# Fitting a helical minibinder to a Streptomyces NTF2-family protein

The surface in question is a stretch of beta strands, with loops at its borders, on a nuclear transport factor 2 family protein from Streptomyces. Our binder has 65 residues and three helices. All structures and binding outcomes here are computed, not measured.

Target sequence: MDTSSTRRRFFRTAGGVSLAAVATTAAAPPVSATGLGSQTTDGTIEPGPATDLVQRFCTAWSRLDAAELGAFFTEDATYRNIPIPGVCSGREAIQEALAGQIQVLQYTTLTVQSAVSWQNTVIATRIDSFRYTNSDHDVDLPIVGVFQLTPDFLYFTSWVDYFDLAQSEFETVG

Starting binder: MSENKEKKEKLLKVAAELIIVMPKNKQSKKVEEEAEELKEEMQESDDPKEIFEALIELFEDYSKN

In silico complex, binder last:
Amino acid sequence: MDTSSTRRRFFRTAGGVSLAAVATTAAAPPVSATGLGSQTTDGTIEPGPATDLVQRFCTAWSRLDAAELGAFFTEDATYRNIPIPGVCSGREAIQEALAGQIQVLQYTTLTVQSAVSWQNTVIATRIDSFRYTNSDHDVDLPIVGVFQLTPDFLYFTSWVDYFDLAQSEFETVG
Amino acid sequence: MSENKEKKEKLLKVAAELIIVMPKNKQSKKVEEEAEELKEEMQESDDPKEIFEALIELFEDYSKN
Repeated sequence: MDTSSTRRRFFRTAGGVSLAAVATTAAAPPVSATGLGSQTTDGTIEPGPATDLVQRFCTAWSRLDAAELGAFFTEDATYRNIPIPGVCSGREAIQEALAGQIQVLQYTTLTVQSAVSWQNTVIATRIDSFRYTNSDHDVDLPIVGVFQLTPDFLYFTSWVDYFDLAQSEFETVG
Repeated sequence: MSENKEKKEKLLKVAAELIIVMPKNKQSKKVEEEAEELKEEMQESDDPKEIFEALIELFEDYSKN
């Protein structure tokens, strides 16, 4: 099917109508990466390869490149947002879901505020700052993310986010 | 300060942030009460694994309700 069908699938796919269905935003170009490098360094992030992977993933989000983000996951990894039903299973599904999210954002910056690890699990608190394409204001969303990593700490095998759906302004559509 | 004590302090900060991200409704009030009980247990524990697992359980209870 043509590009029109792909666009329609984007808005309807979300089987889960994931965050991508928040089509209440209107476009402006993403903010450039001029603020990159503002990493949290307040000593609440445990140093180490596991938390480093999470920070690299969060930093990469500002580039709005779904393939780059998808490459952080194993082929059979899972991703879910707890307030929203559904689980993305597999790197391809995850990449498609993230592409859908990116399509409705003017910009996004994921800032890790604290992170701790135990074996191959990381719990990270962060603030996601973003603006929907049809919106004239920013959202600053507090999130707690739980990540499972491969034993070599190179990839995620799962990513789960906990947040208040109303604060994400996702509810303004549904 | 031992690595376990530092990890415990970071985990307690994460628990506090979780309470901030919870929605404010009747169900979240029940979860807040459970979180305070778990917080007391976490403060008495010297085992970071127990504290980490308690946080995961609290997150899962929040998402079920």

Each step edits the parent sequence, the best binder so far. At the outset, the prediction cannot place the binder on the target with confidence.

## The binder's helices

Step 1. Is predicted binding worse or better with L55M and E60A, both in helix 3?

Result: Neither; it is about the same. Methionine keeps position 55 nonpolar and alanine removes a negative charge, but the placement remains uncertain. The parent sequence stays.

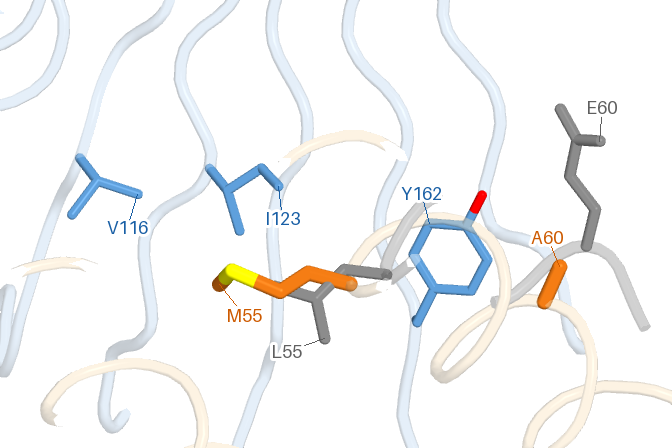
L55M and E60A near target V116, I123 and Y162, with old side chains gray, new ones orange and target residues blue. Throughout, dashed lines are the polar contacts of just the one model drawn; the text goes by what most predictions agree on, which may be fewer bonds.

Step 2. Are K10G and E17V in helix 1, with E34L in helix 2, neutral for predicted binding?

Result: No, they are detrimental. Three charges disappear, and glycine tends to loosen a helix. Without a reliable pose, we cannot tie the loss to any contact.

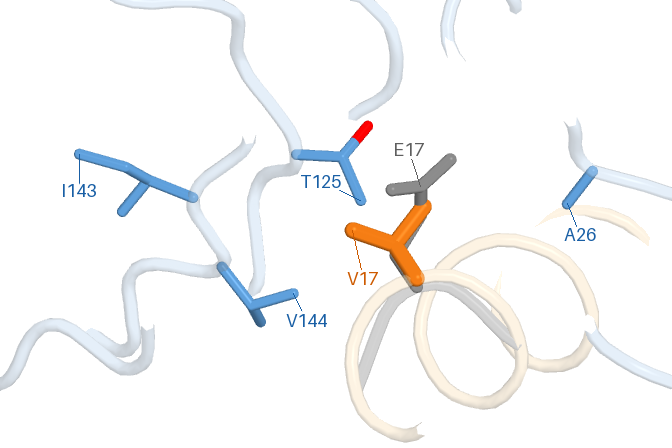
E17V near target T125, I143 and V144, with the old binder laid onto the new pose.

Step 3. Should we consider L11Y in helix 1 with I56W in helix 3 a predicted downgrade?

Result: Yes, a downgrade. Two aliphatic side chains become bulky aromatics. Crowding is conceivable, but neither version docks clearly enough to show it.

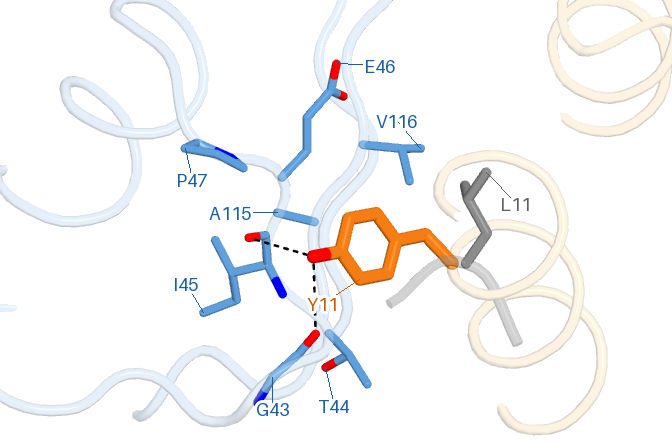
L11Y near target T44, E46 and V116.

Step 4. Is modelled binding worse or better with E17D and L18R in helix 1, plus F52D in helix 3?

Result: Worse. Two hydrophobic residues become charged, which could cost packing within the binder or against the target. The pose is still unresolved.

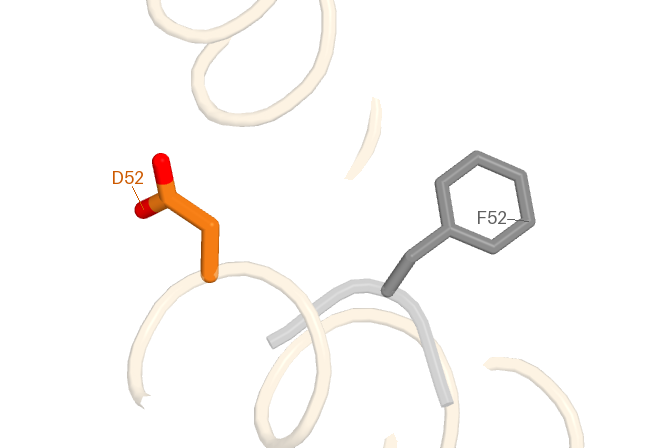
F52D, with the old binder laid onto the new pose and no target residue close enough to draw.

Step 5. Do K10H in helix 1 and F52V and F59L in helix 3 leave predicted binding unchanged?

Result: No, they harm it. Helix 3 gives up two aromatic rings for smaller side chains, while helix 1 loses a lysine. No dependable contacts tell us which matters.

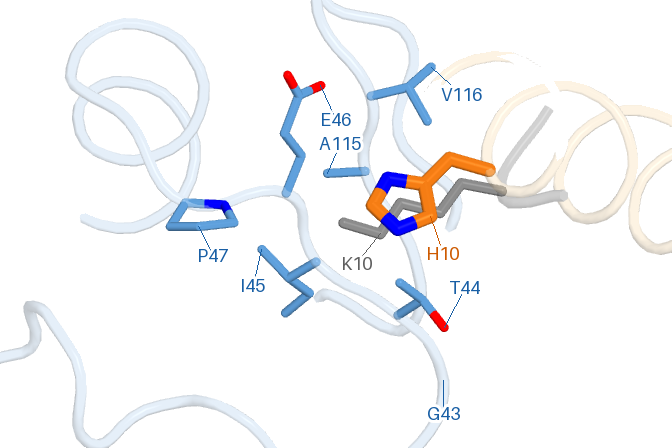
K10H near target T44, I45 and E46.

Step 6. Is the variant with K7H and E17D, both in helix 1, a computed downgrade from the parent sequence?

Result: Yes. Histidine is shorter than lysine and mostly uncharged, and aspartate has less reach and helix propensity than glutamate. With docking uncertain, these are only candidate explanations.

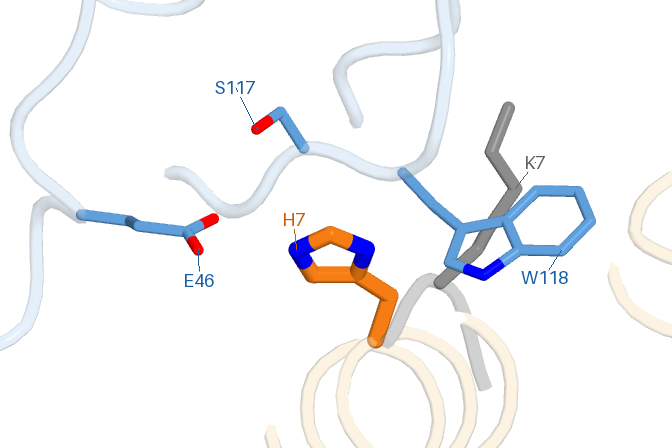
K7H near target E46, S117 and W118, with the old binder laid onto the new pose.

Step 7. Is binding expected to be worse or better with K10E and L11Y, neighbours in helix 1?

Result: Worse. A charge reverses beside a new aromatic ring, and no clear pose emerges. Both variants containing Y11 lose ground, though neither tests it alone.

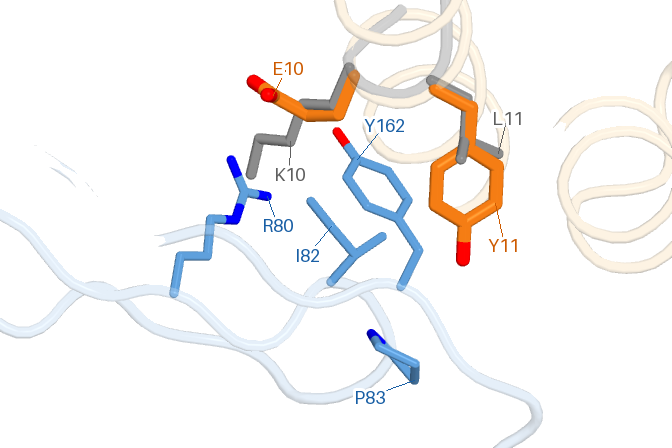
K10E and L11Y near target R80, I82 and Y162, with the old binder laid onto the new pose.

Step 8. Are F52I and S63L, both in helix 3, neutral in the prediction?

Result: No, they are detrimental. A ring becomes a branched chain, and a small polar residue turns greasy. Again, there are no trustworthy contacts to interpret.

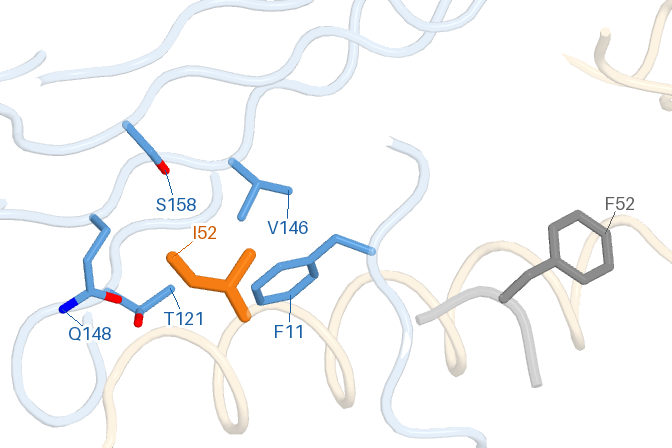
F52I near target T121, V146 and Q148, with the old binder laid onto the new pose.

Step 9. Would K7I in helix 1 with F59V in helix 3 count as a predicted downgrade?

Result: Yes. Both new residues are beta-branched, which can be awkward in a helix, but the unsettled pose leaves the cause open.

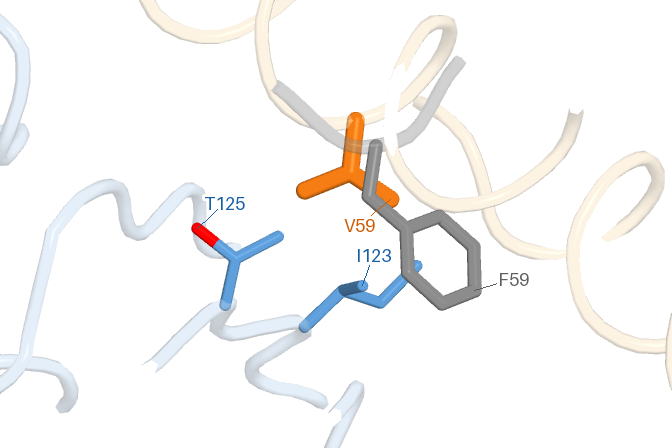
F59V near target I123 and T125, with the old binder laid onto the new pose.

## The connecting loop and helix 3

Step 10. Is computed binding worse or better with P23L in the loop after helix 1 and E60D in helix 3?

Result: Neither; it hardly moves. Removing proline frees the backbone and aspartate keeps the negative charge, yet the binder finds no definite position. The parent sequence is still the starting design.

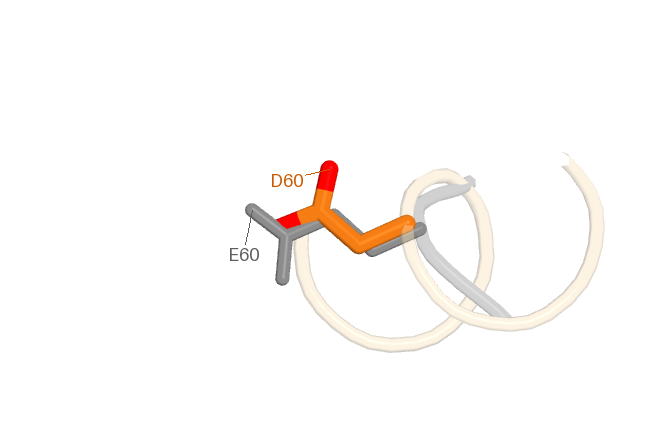
E60D, with the old binder laid onto the new pose and no target residue close enough to draw.

Step 11. Are Q27A in that loop and K49E in helix 3 neutral for predicted binding?

Result: No, they are beneficial. The binder now has a credible pose, in which E49 rests against target W118 and A27 makes no lasting target contact. Glutamate's methylene groups can lie against an indole ring, and its charge may stabilize the start of the helix. We cannot separate the two edits, and both enter the parent sequence.

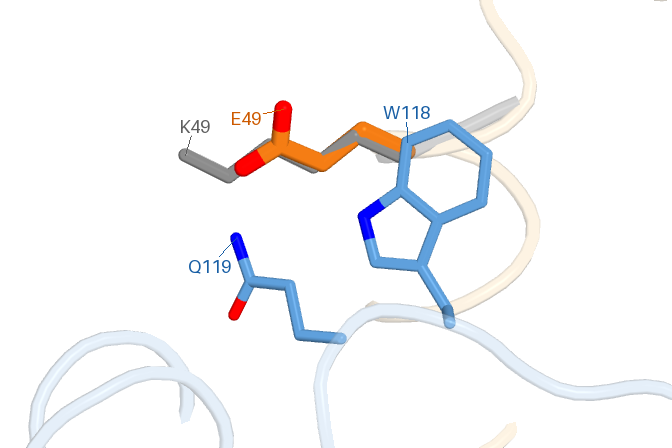
K49E near target W118 and Q119, with the old binder laid onto the new pose.

## The target's strands

Step 12. Should V21I in helix 1 with F59I in helix 3 be considered a predicted downgrade?

Result: No, an upgrade. Binder V21 touches target P142 and V144; I21, one carbon larger, keeps both and adds T125 and I143. Binder I59 retains the phenylalanine's packing with target I123, V146 and Y162, but loses V144 and a backbone hydrogen bond to Y162.

The pose shifts too. Binder K7 reaches target E46, binder E17 hydrogen-bonds to target T125, and binder M22 meets target Y162. The two isoleucines may together seat the helices better on these largely nonpolar strands. Both are carried forward.

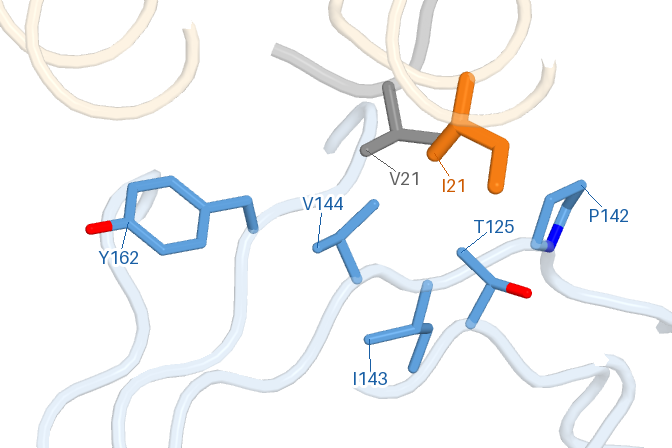
V21I near target T125, P142, I143 and V144.

Step 13. Is modelled binding worse or better with F52S and I59W, both in helix 3?

Result: Much worse. In the parent sequence, F52 covers target V116, S117, W118, T121 and I123, while I59 lies against I123, V146 and Y162. The variant can no longer be placed reliably. Serine probably leaves that broad patch uncovered, and tryptophan may be too large at 59; either could be responsible.

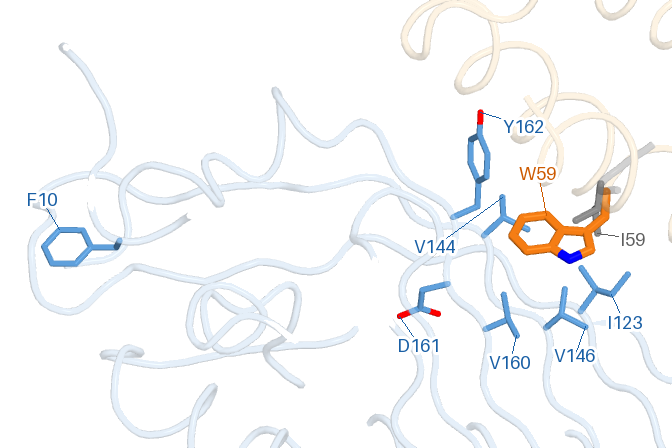
I59W near target I123, V146 and Y162.

Step 14. Are L18T in helix 1, with F52W and E57L in helix 3, neutral for computed binding?

Result: No, they are strongly beneficial. Binder W52 meets the same five target residues as F52, plausibly covering them more fully with its larger ring. Binder T18 keeps the leucine's contact with target V144 using less bulk. Binder E57 only grazes target S4 and T6, and L57 has no persistent contact.

Elsewhere, binder K7 gains target W118 and binder V14 gains target S114. The credit belongs to the three edits together, and all join the parent sequence.

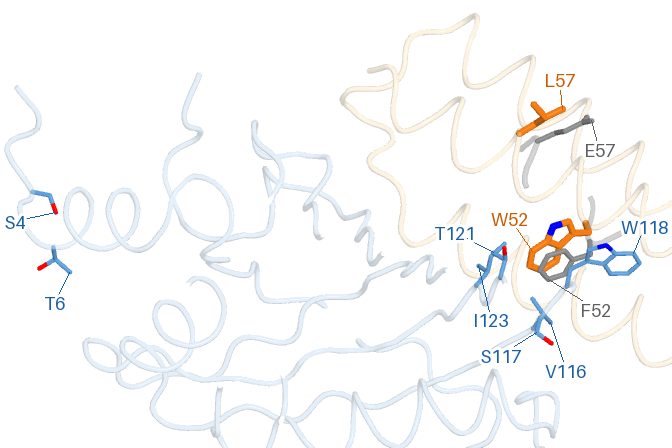
F52W and E57L, with target S4, T6, V116, W118, T121 and I123 among the residues drawn.

## Around target Y162 and V144

Step 15. Is P23R in the loop with I59E in helix 3 a predicted downgrade from the parent sequence?

Result: Yes, a large one. Binder P23 rests on target D164, whereas R23 holds no stable contact, despite its complementary charge. Binder E59 packs against target Y162 and forms hydrogen bonds with it, but loses the isoleucine's contact with I123.

The pose moves: binder Y62 gains target Y162, while binder K7 and K10 lose their packing on target E46 and binder L11 leaves V116. The new hydrogen bonds apparently cannot repay the lost packing. Neither edit is kept.

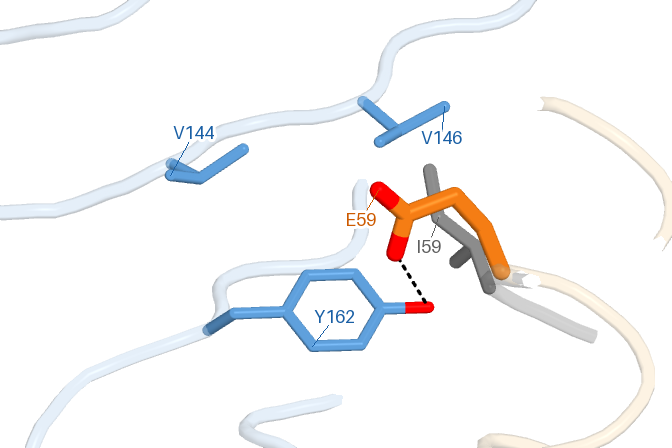
I59E near target V144, V146 and Y162, with the old binder laid onto the new pose.

Step 16. Is predicted binding worse or better with E3K and T18L, both in helix 1?

Result: Much worse. Binder position 3 has no regular target contact with either charge, and position 18 touches target V144 with either side chain. The pose shifts, and binder I56 picks up target L19. These contacts do not explain so large a loss. Together with step 14, the outcome suggests that threonine fits here better than leucine, although E3K could contribute. The parent sequence stays.

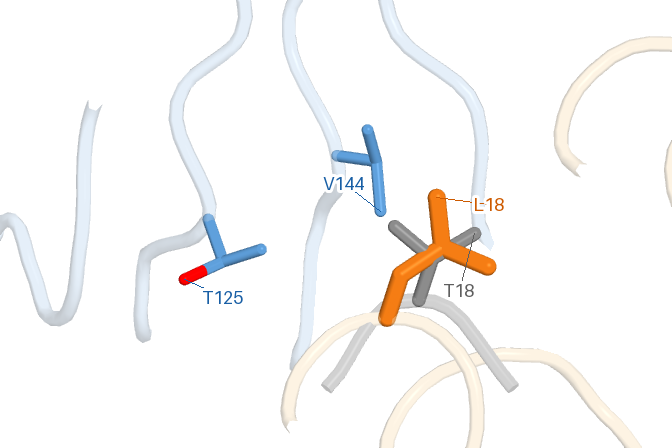
T18L near target T125 and V144.

## The whole interface

The best design comes from step 14 and carries L18T, V21I, Q27A, K49E, F52W, E57L and F59I. It is predicted to bind far better than the start, with a confidently modelled interface.

Final binder: MSENKEKKEKLLKVAAETIIIMPKNKASKKVEEEAEELKEEMQESDDPEEIWEALILLIEDYSKN

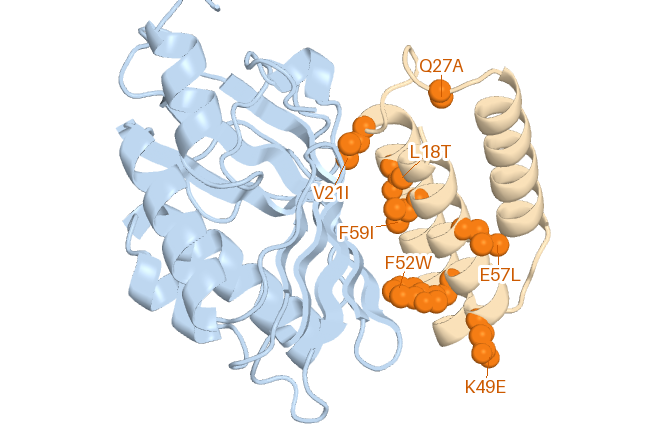
The final complex, with the target pale blue, the binder pale orange and side chains that differ from the start as orange spheres.

What does this target want? The predictions favor largely nonpolar coverage of its strands by helices 1 and 3. On helix 3, that means a large aromatic at 52 against target V116, W118 and I123, and a medium aliphatic such as isoleucine at 59 against I123 and Y162. Binder L55 and I56 add to the cover on I123, while P48 and E49 meet W118.

On helix 1, the favored design has L11 and V14 on target V116, a compact threonine at 18 on V144, and isoleucine at 21 across T125 and P142 to V144. In the loop, binder M22 and P23 meet target Y162 and D164, respectively. Polar contacts complete the interface: binder K7 forms a salt bridge with target E46, and binder E17 hydrogen-bonds to target S114 and T125.

The predictions disfavor variants with a small or charged residue at 52, tryptophan or glutamate at 59, arginine at 23, or leucine restored at 18. Each of these appears alongside other edits, so the warnings apply most firmly to the combinations tested.